# Varying a minibinder against an anti-sigma factor antagonist

The surface this binder covers is mostly helical: a patch of leucines, phenylalanines and small residues, bordered by charged side chains. It belongs to an anti-sigma factor antagonist from Pseudomonadales, and the 94-residue minibinder meets it mainly with its fourth and fifth helices. The structures and binding effects described here may be plausible, but all are computed, not measured.

Target sequence: MSVVTEVSPDGQKLTISIKGRFDFGRHQEFRESYERLNKKPESIVVDLKEATYLDSSALGMLLLLRDHAGGEDSDIRIVNSNSDVKKILAISNFDKLFDIYPKEEAGKDSSGEKDKPQAGHLQDKLHPGKA

Starting binder: PSKLDRFERILREALRGGDDAAALRRLRRYIDGFSERDVEEVLAELKRRKEEIARRDPRVVFYLLDLFLRKVVRIRLDLLDEATRVAREIIEAQ

Each trial changes the incumbent, the best binder so far, and is compared with it.

## Trial 1: F62Y + Y63Q

On binder helix 4, Phe62 touches the target's Phe24, His27 and Ser57, while Tyr63 touches its Phe24, Leu122 and Gln123. The double change ranks lower and cannot be placed reliably on the target. Disturbed aromatic packing is a possible cause, though neither change is isolated.

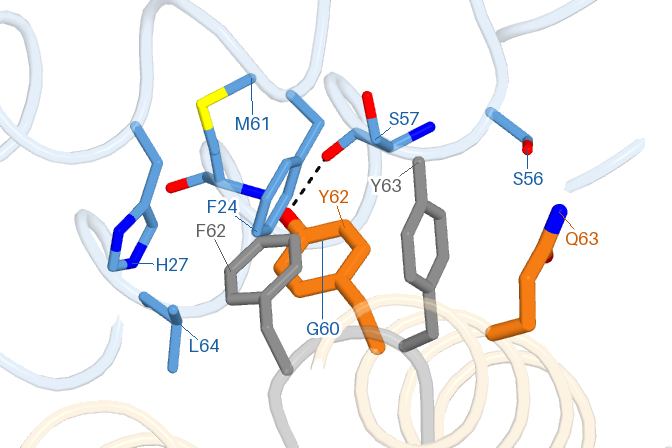
F62Y + Y63Q near target Phe24, His27 and Ser57, with old side chains gray, new ones orange and target residues blue. These views use one predicted model apiece and draw its polar contacts as dashes; only those that persist from model to model count as bonds in the text.

## Trial 2: T84K

Thr84, on binder helix 5, rests against target Asp67 and hydrogen bonds to it. Lysine comes out far behind in the prediction, with no dependable binding geometry. Its charge complements aspartate, but it may be too long for this spot.

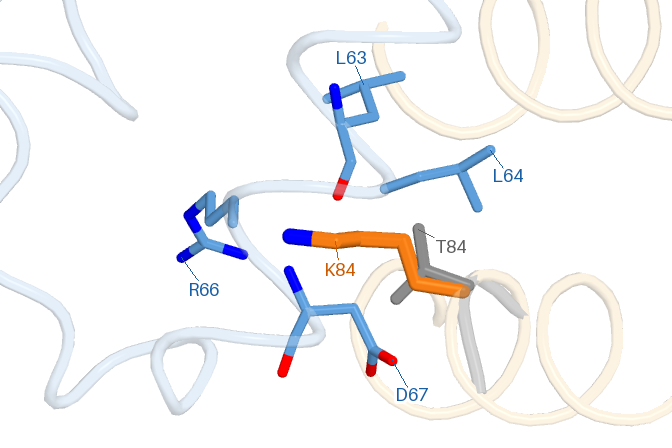
T84K overlaid on the incumbent's pose, beside target Leu63, Leu64 and Asp67.

## Trial 3: Y63D

Binder Tyr63, which lies against target Phe24, Leu122 and Gln123, becomes aspartate. The variant underperforms in silico, and its placement is uncertain. Like glutamine earlier, aspartate removes a ring that probably suits these largely nonpolar neighbors.

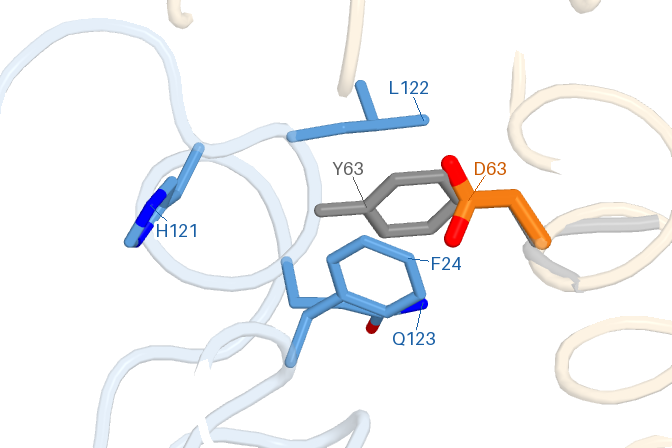
Y63D overlaid on the incumbent's pose, near target Phe24, Leu122 and Gln123.

## Trial 4: D19T + T84I

The binder's loop residue Asp19 forms a salt bridge with target Lys125, and its Thr84 hydrogen bonds to target Asp67. Replacing both ranks far lower. No trustworthy complex emerges; neither new side chain can make the old bond, so either loss could matter.

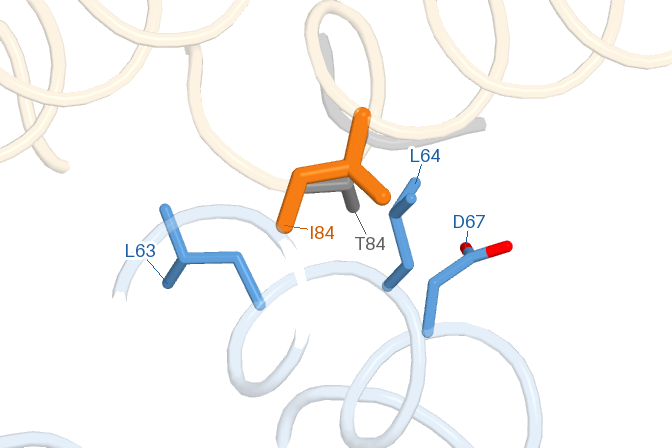
T84I beside target Leu63, Leu64 and Asp67.

## Trial 5: R88F

Arg88, one turn along binder helix 5 from Thr84, makes a salt bridge to target Asp67. With phenylalanine, the design falls far behind in the prediction and has no clear docking position. The likely cost is the missing positive partner for that aspartate.

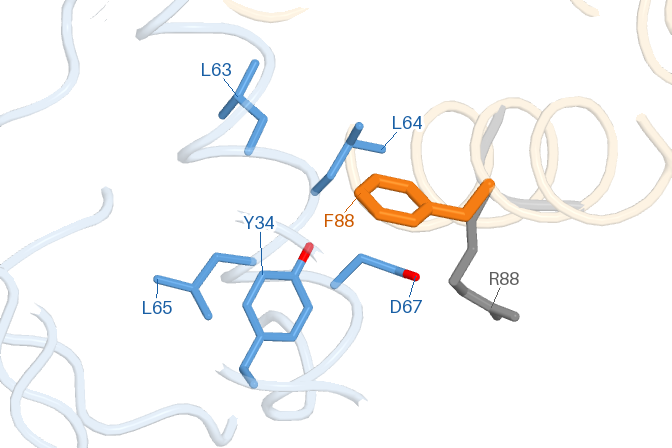
R88F overlaid on the incumbent's pose, near target Tyr34, Leu64 and Asp67.

## Trial 6: L80V + T84I

Both changes fall on binder helix 5, where Leu80 meets target Leu97 and Thr84 bonds to target Asp67. The pair ranks lower, leaving the new contacts unresolved. Every variant lacking Thr84 has lost ground, which suggests a role for its small, polar side chain, although isoleucine is not tested alone.

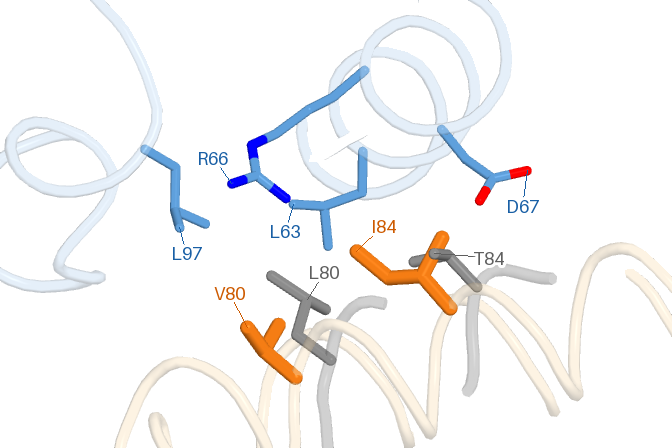
L80V + T84I among target Leu63, Arg66, Asp67 and Leu97.

## Trial 7: L80F + A87V

Two binder residues grow: Leu80, in contact with target Leu97, and Ala87, which only grazes target Leu64. This combination underperforms in silico, so the starting design remains the incumbent. Extra bulk may crowd helix 5, but the modelled complex is too uncertain to show it.

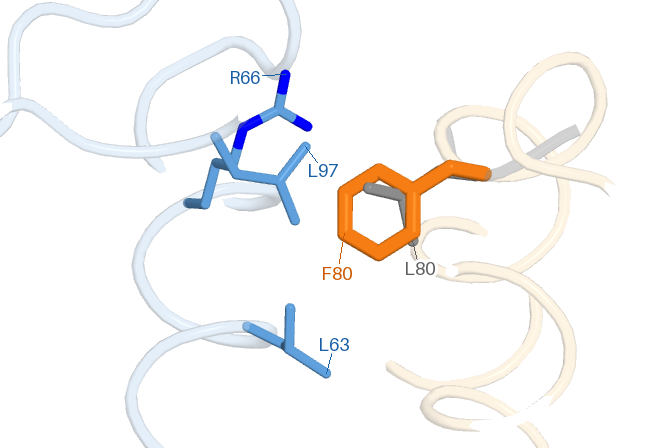
L80F near target Leu63, Arg66 and Leu97.

## Trial 8: F7M + L80V

Phe7, on binder helix 1, has no lasting contact with the target, while binder Leu80 leans on target Leu97. The variant comes out ahead in the prediction, and both changes carry forward.

Met7 stays off the interface, and Val80 still reaches target Leu97. The backbone of binder Val73 gains a hydrogen bond to target Asn93, and binder Asp81 now touches target Gly71 and bonds to the backbone of Glu72. Contacts with target Lys125 disappear. The binder may settle differently, but neither change can take sole credit.

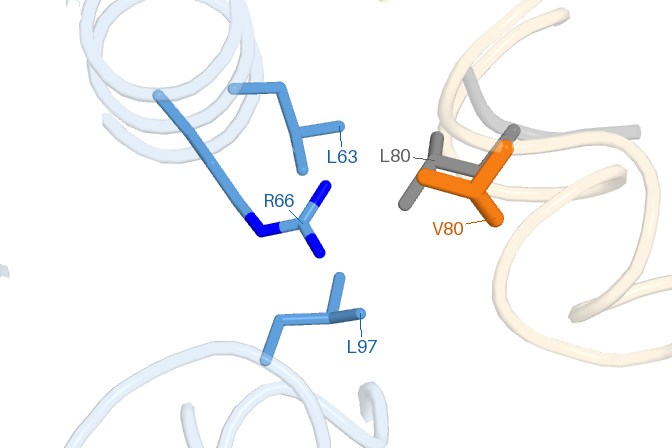
L80V near target Leu63, Arg66 and Leu97.

## Trial 9: A93G

Ala93, at the end of binder helix 5, makes no regular target contact. Glycine ranks about level and is not kept. It too stays clear of the target, and a lost contact between binder Val73 and target Phe94 has no evident cost.

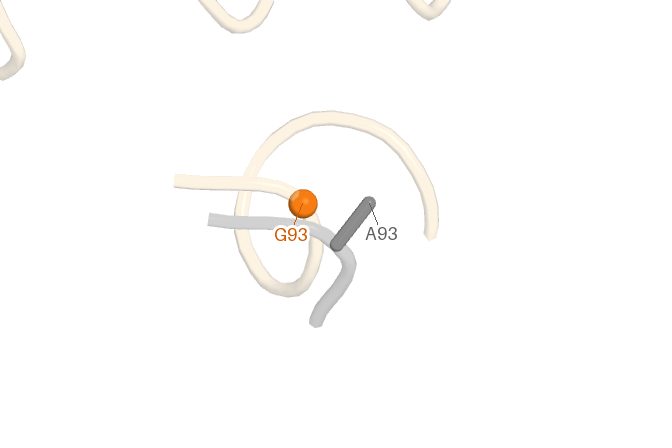
A93G, with no target residue near enough to draw.

## Trial 10: D66Q

Asp66, on binder helix 4, sits against target Gly60 and hydrogen bonds to its backbone. Glutamine ranks lower. It still touches Gly60 but bonds to the backbone of target Met61. Packing rearranges, with binder Leu69 losing target Leu63 and binder Leu77 replacing Val80 against target Leu97. The longer side chain may be hard to accommodate.

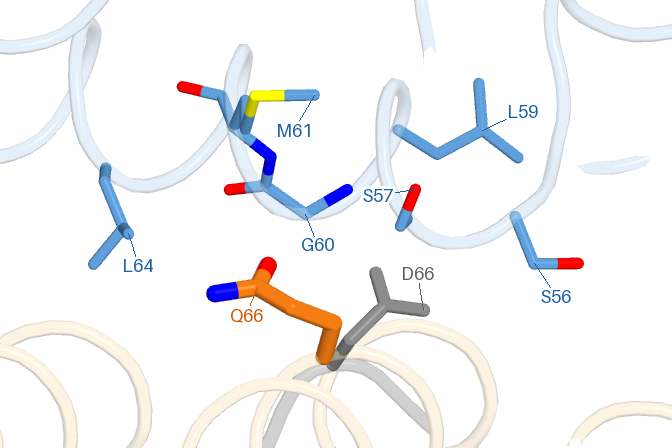
D66Q beside target Ser57, Gly60 and Met61.

## Trial 11: R28T

In the incumbent, Arg28 on binder helix 2 has no consistent target partner. Threonine outperforms it in silico and is kept. Thr28 touches the target's last residue, Ala131, and hydrogen bonds to its backbone. That may explain the gain, though chain ends are often mobile.

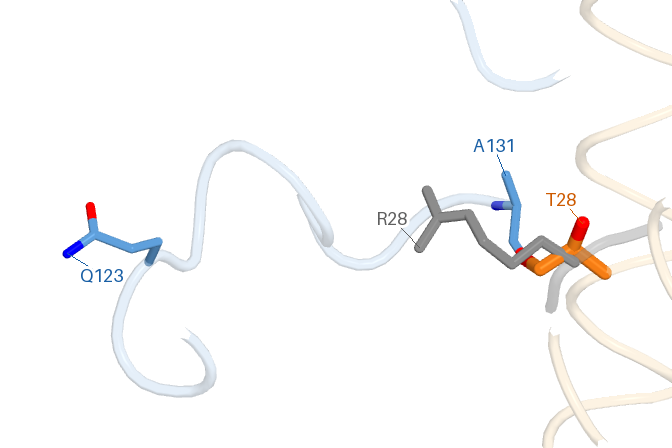
R28T with target Gln123 and Ala131.

## Trial 12: L69I

Leu69, on binder helix 4, nestles against target Leu63. Its isomer isoleucine comes out far behind in the prediction. The Leu63 contact survives, while binder Val73 loses target Phe94, as it did harmlessly with A93G. The contacts therefore do not explain so large a drop; branching nearer the backbone may fit poorly.

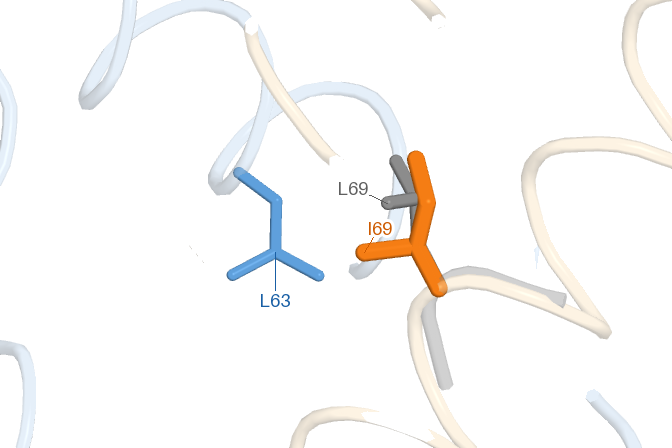
L69I beside target Leu63.

## Trial 13: R74P

Arg74, late in binder helix 4, lightly brushes target Ile91 and Asn93. The proline variant ranks lower. Pro74 only skims Asn93, and neighboring binder Val73 loses both its hydrogen bond to that residue and its contact with target Phe94. Proline lacks a backbone NH and probably distorts the helix.

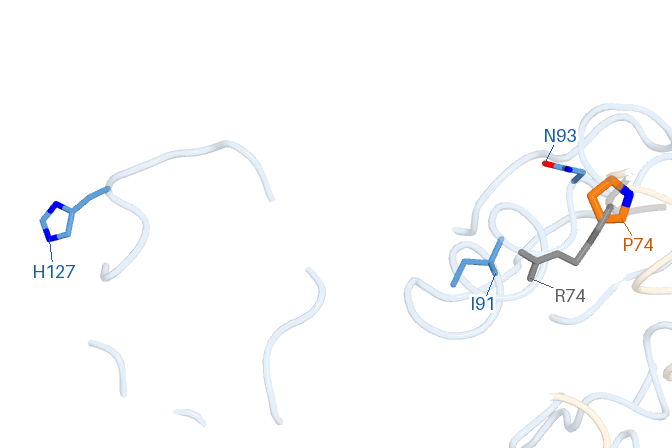
R74P near target Ile91, Asn93 and His127.

## Trial 14: I91E

The binder's own Ile91, on helix 5, contacts target Leu64. Glutamate leaves the ranking essentially unchanged, so isoleucine stays. Glu91 hydrogen bonds to target His27 and forms a salt bridge with target Arg31, gains that may simply offset the lost hydrophobic contact.

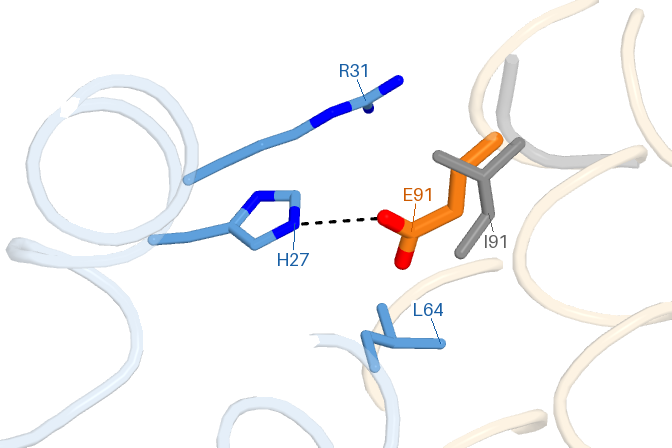
I91E with target His27, Arg31 and Leu64.

## Trial 15: D66S

Binder Asp66, hydrogen bonded to the backbone of target Gly60, becomes serine. The design comes out far ahead in the prediction and is the new incumbent.

Ser66 makes only glancing contact with target Ser56, Ser57 and Gly60, but its binder neighbors gain: Phe62 reaches target Leu64, Tyr63 target Ser57, and Leu67 target Ser56. Helix 5 gives up contacts with target Gly71 and His68. A small, neutral residue probably lets helix 4 lie closer without burying a charge.

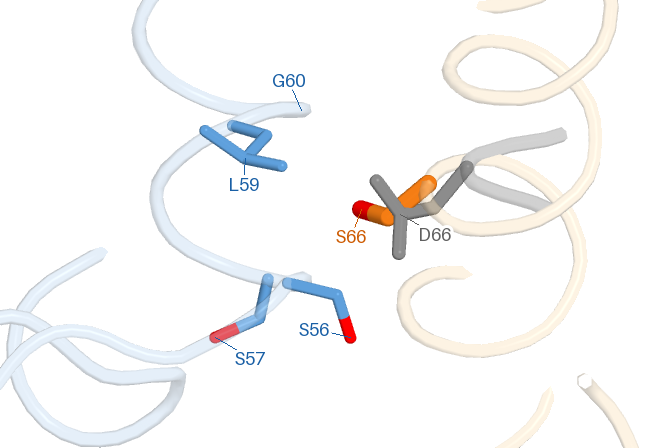
D66S beside target Ser56, Ser57, Leu59 and Gly60.

## Trial 16: R55G

Arg55, on binder helix 3, has no stable contact with the target. Glycine performs about equally in silico and is not adopted. It makes no steady contact either, consistent with a position that contributes little to the interface.

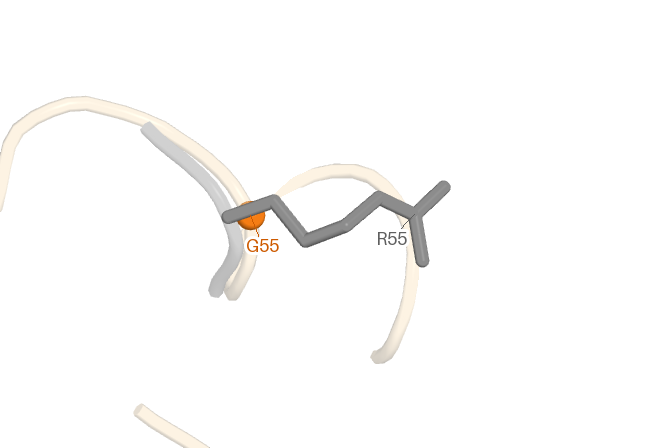
R55G, with no target residue within drawing range.

## Trial 17: D81N

Asp81, on binder helix 5, forms a salt bridge with target Arg66 and bonds to the backbone of target Glu72, close to that residue's negative charge. Asparagine ranks about the same, and aspartate stays. Asn81 hydrogen bonds to Arg66, while binder Arg85 gains a salt bridge to target Asp67. Lost attraction and relieved repulsion may roughly cancel.

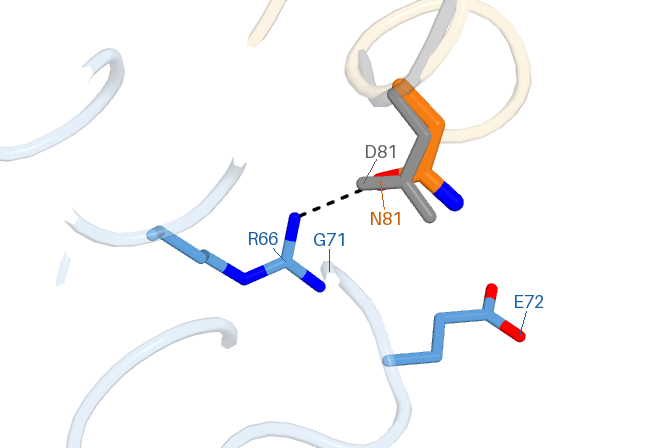
D81N with target Arg66, Gly71 and Glu72.

## Trial 18: R88K

Binder Arg88 lies against target Asp67 and pairs with its charge. Lysine comes out about even in the prediction and is not carried forward. It keeps the salt bridge and touches target Leu64, while binder Arg85 also pairs with Asp67. Alongside R88F, this suggests that positive charge matters more than arginine's exact shape.

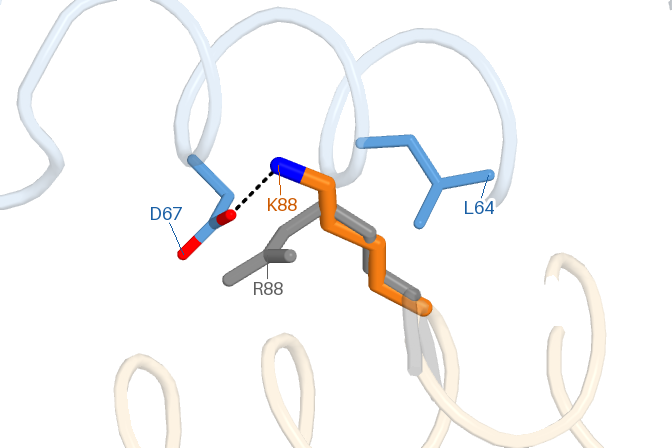
R88K beside target Leu64 and Asp67.

## Trial 19: S66Q

Binder Ser66, only just in reach of target Ser56, Ser57 and Gly60, becomes glutamine. The variant ranks far lower. Gln66 presses against target Gly60 and Met61, and the binder shifts. Despite new contacts farther along, its Phe62 and Tyr63 both lose target Ser57, and Phe62 also loses Met61. Glutamine again appears too large here.

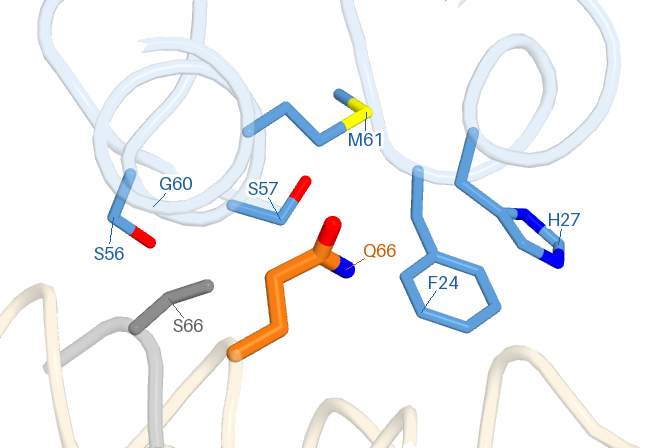
S66Q near target Phe24, Ser57, Gly60 and Met61.

## The final design: F7M + R28T + D66S + L80V

The best design overall is the incumbent from trial 15, which ranks far above the start and has a confidently predicted interface.

Final binder: PSKLDRMERILREALRGGDDAAALRRLTRYIDGFSERDVEEVLAELKRRKEEIARRDPRVVFYLLSLFLRKVVRIRLDLVDEATRVAREIIEAQ

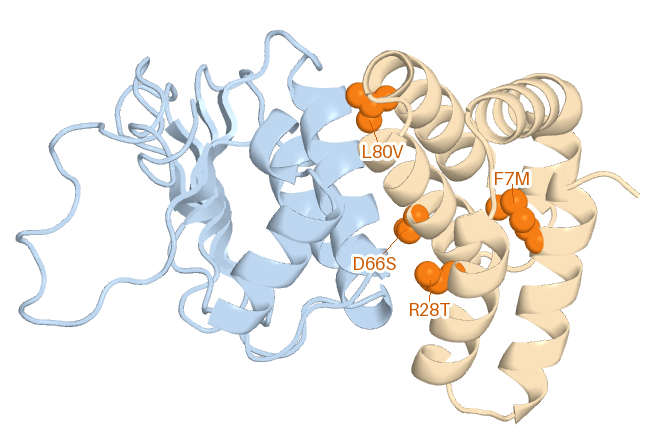
The whole final complex, with the target pale blue, the binder pale orange and side chains that differ from the start as orange spheres.

## What this target wants from a binder

The predictions favor a largely hydrophobic face on helices 4 and 5. The binder's aromatic Phe62 and Tyr63 cover target Phe24 and Ser57, while its aliphatic Leu69, Val73, Leu77 and Val80 cover the patch around target Leu63 and Leu97. At binder position 66, facing target Gly60, they favor a small, neutral side chain: serine ranks above aspartate, and aspartate above glutamine.

Around target Asp67, they favor threonine at binder position 84 and a positive charge, arginine or lysine, at 88. Binder positions 81 and 91 are more tolerant, accepting asparagine and glutamate respectively.

The binder changes they disfavor are aspartate at 63, a long side chain at 66, isoleucine at 69, proline at 74, lysine at 84 and a neutral aromatic ring in place of the charge at 88.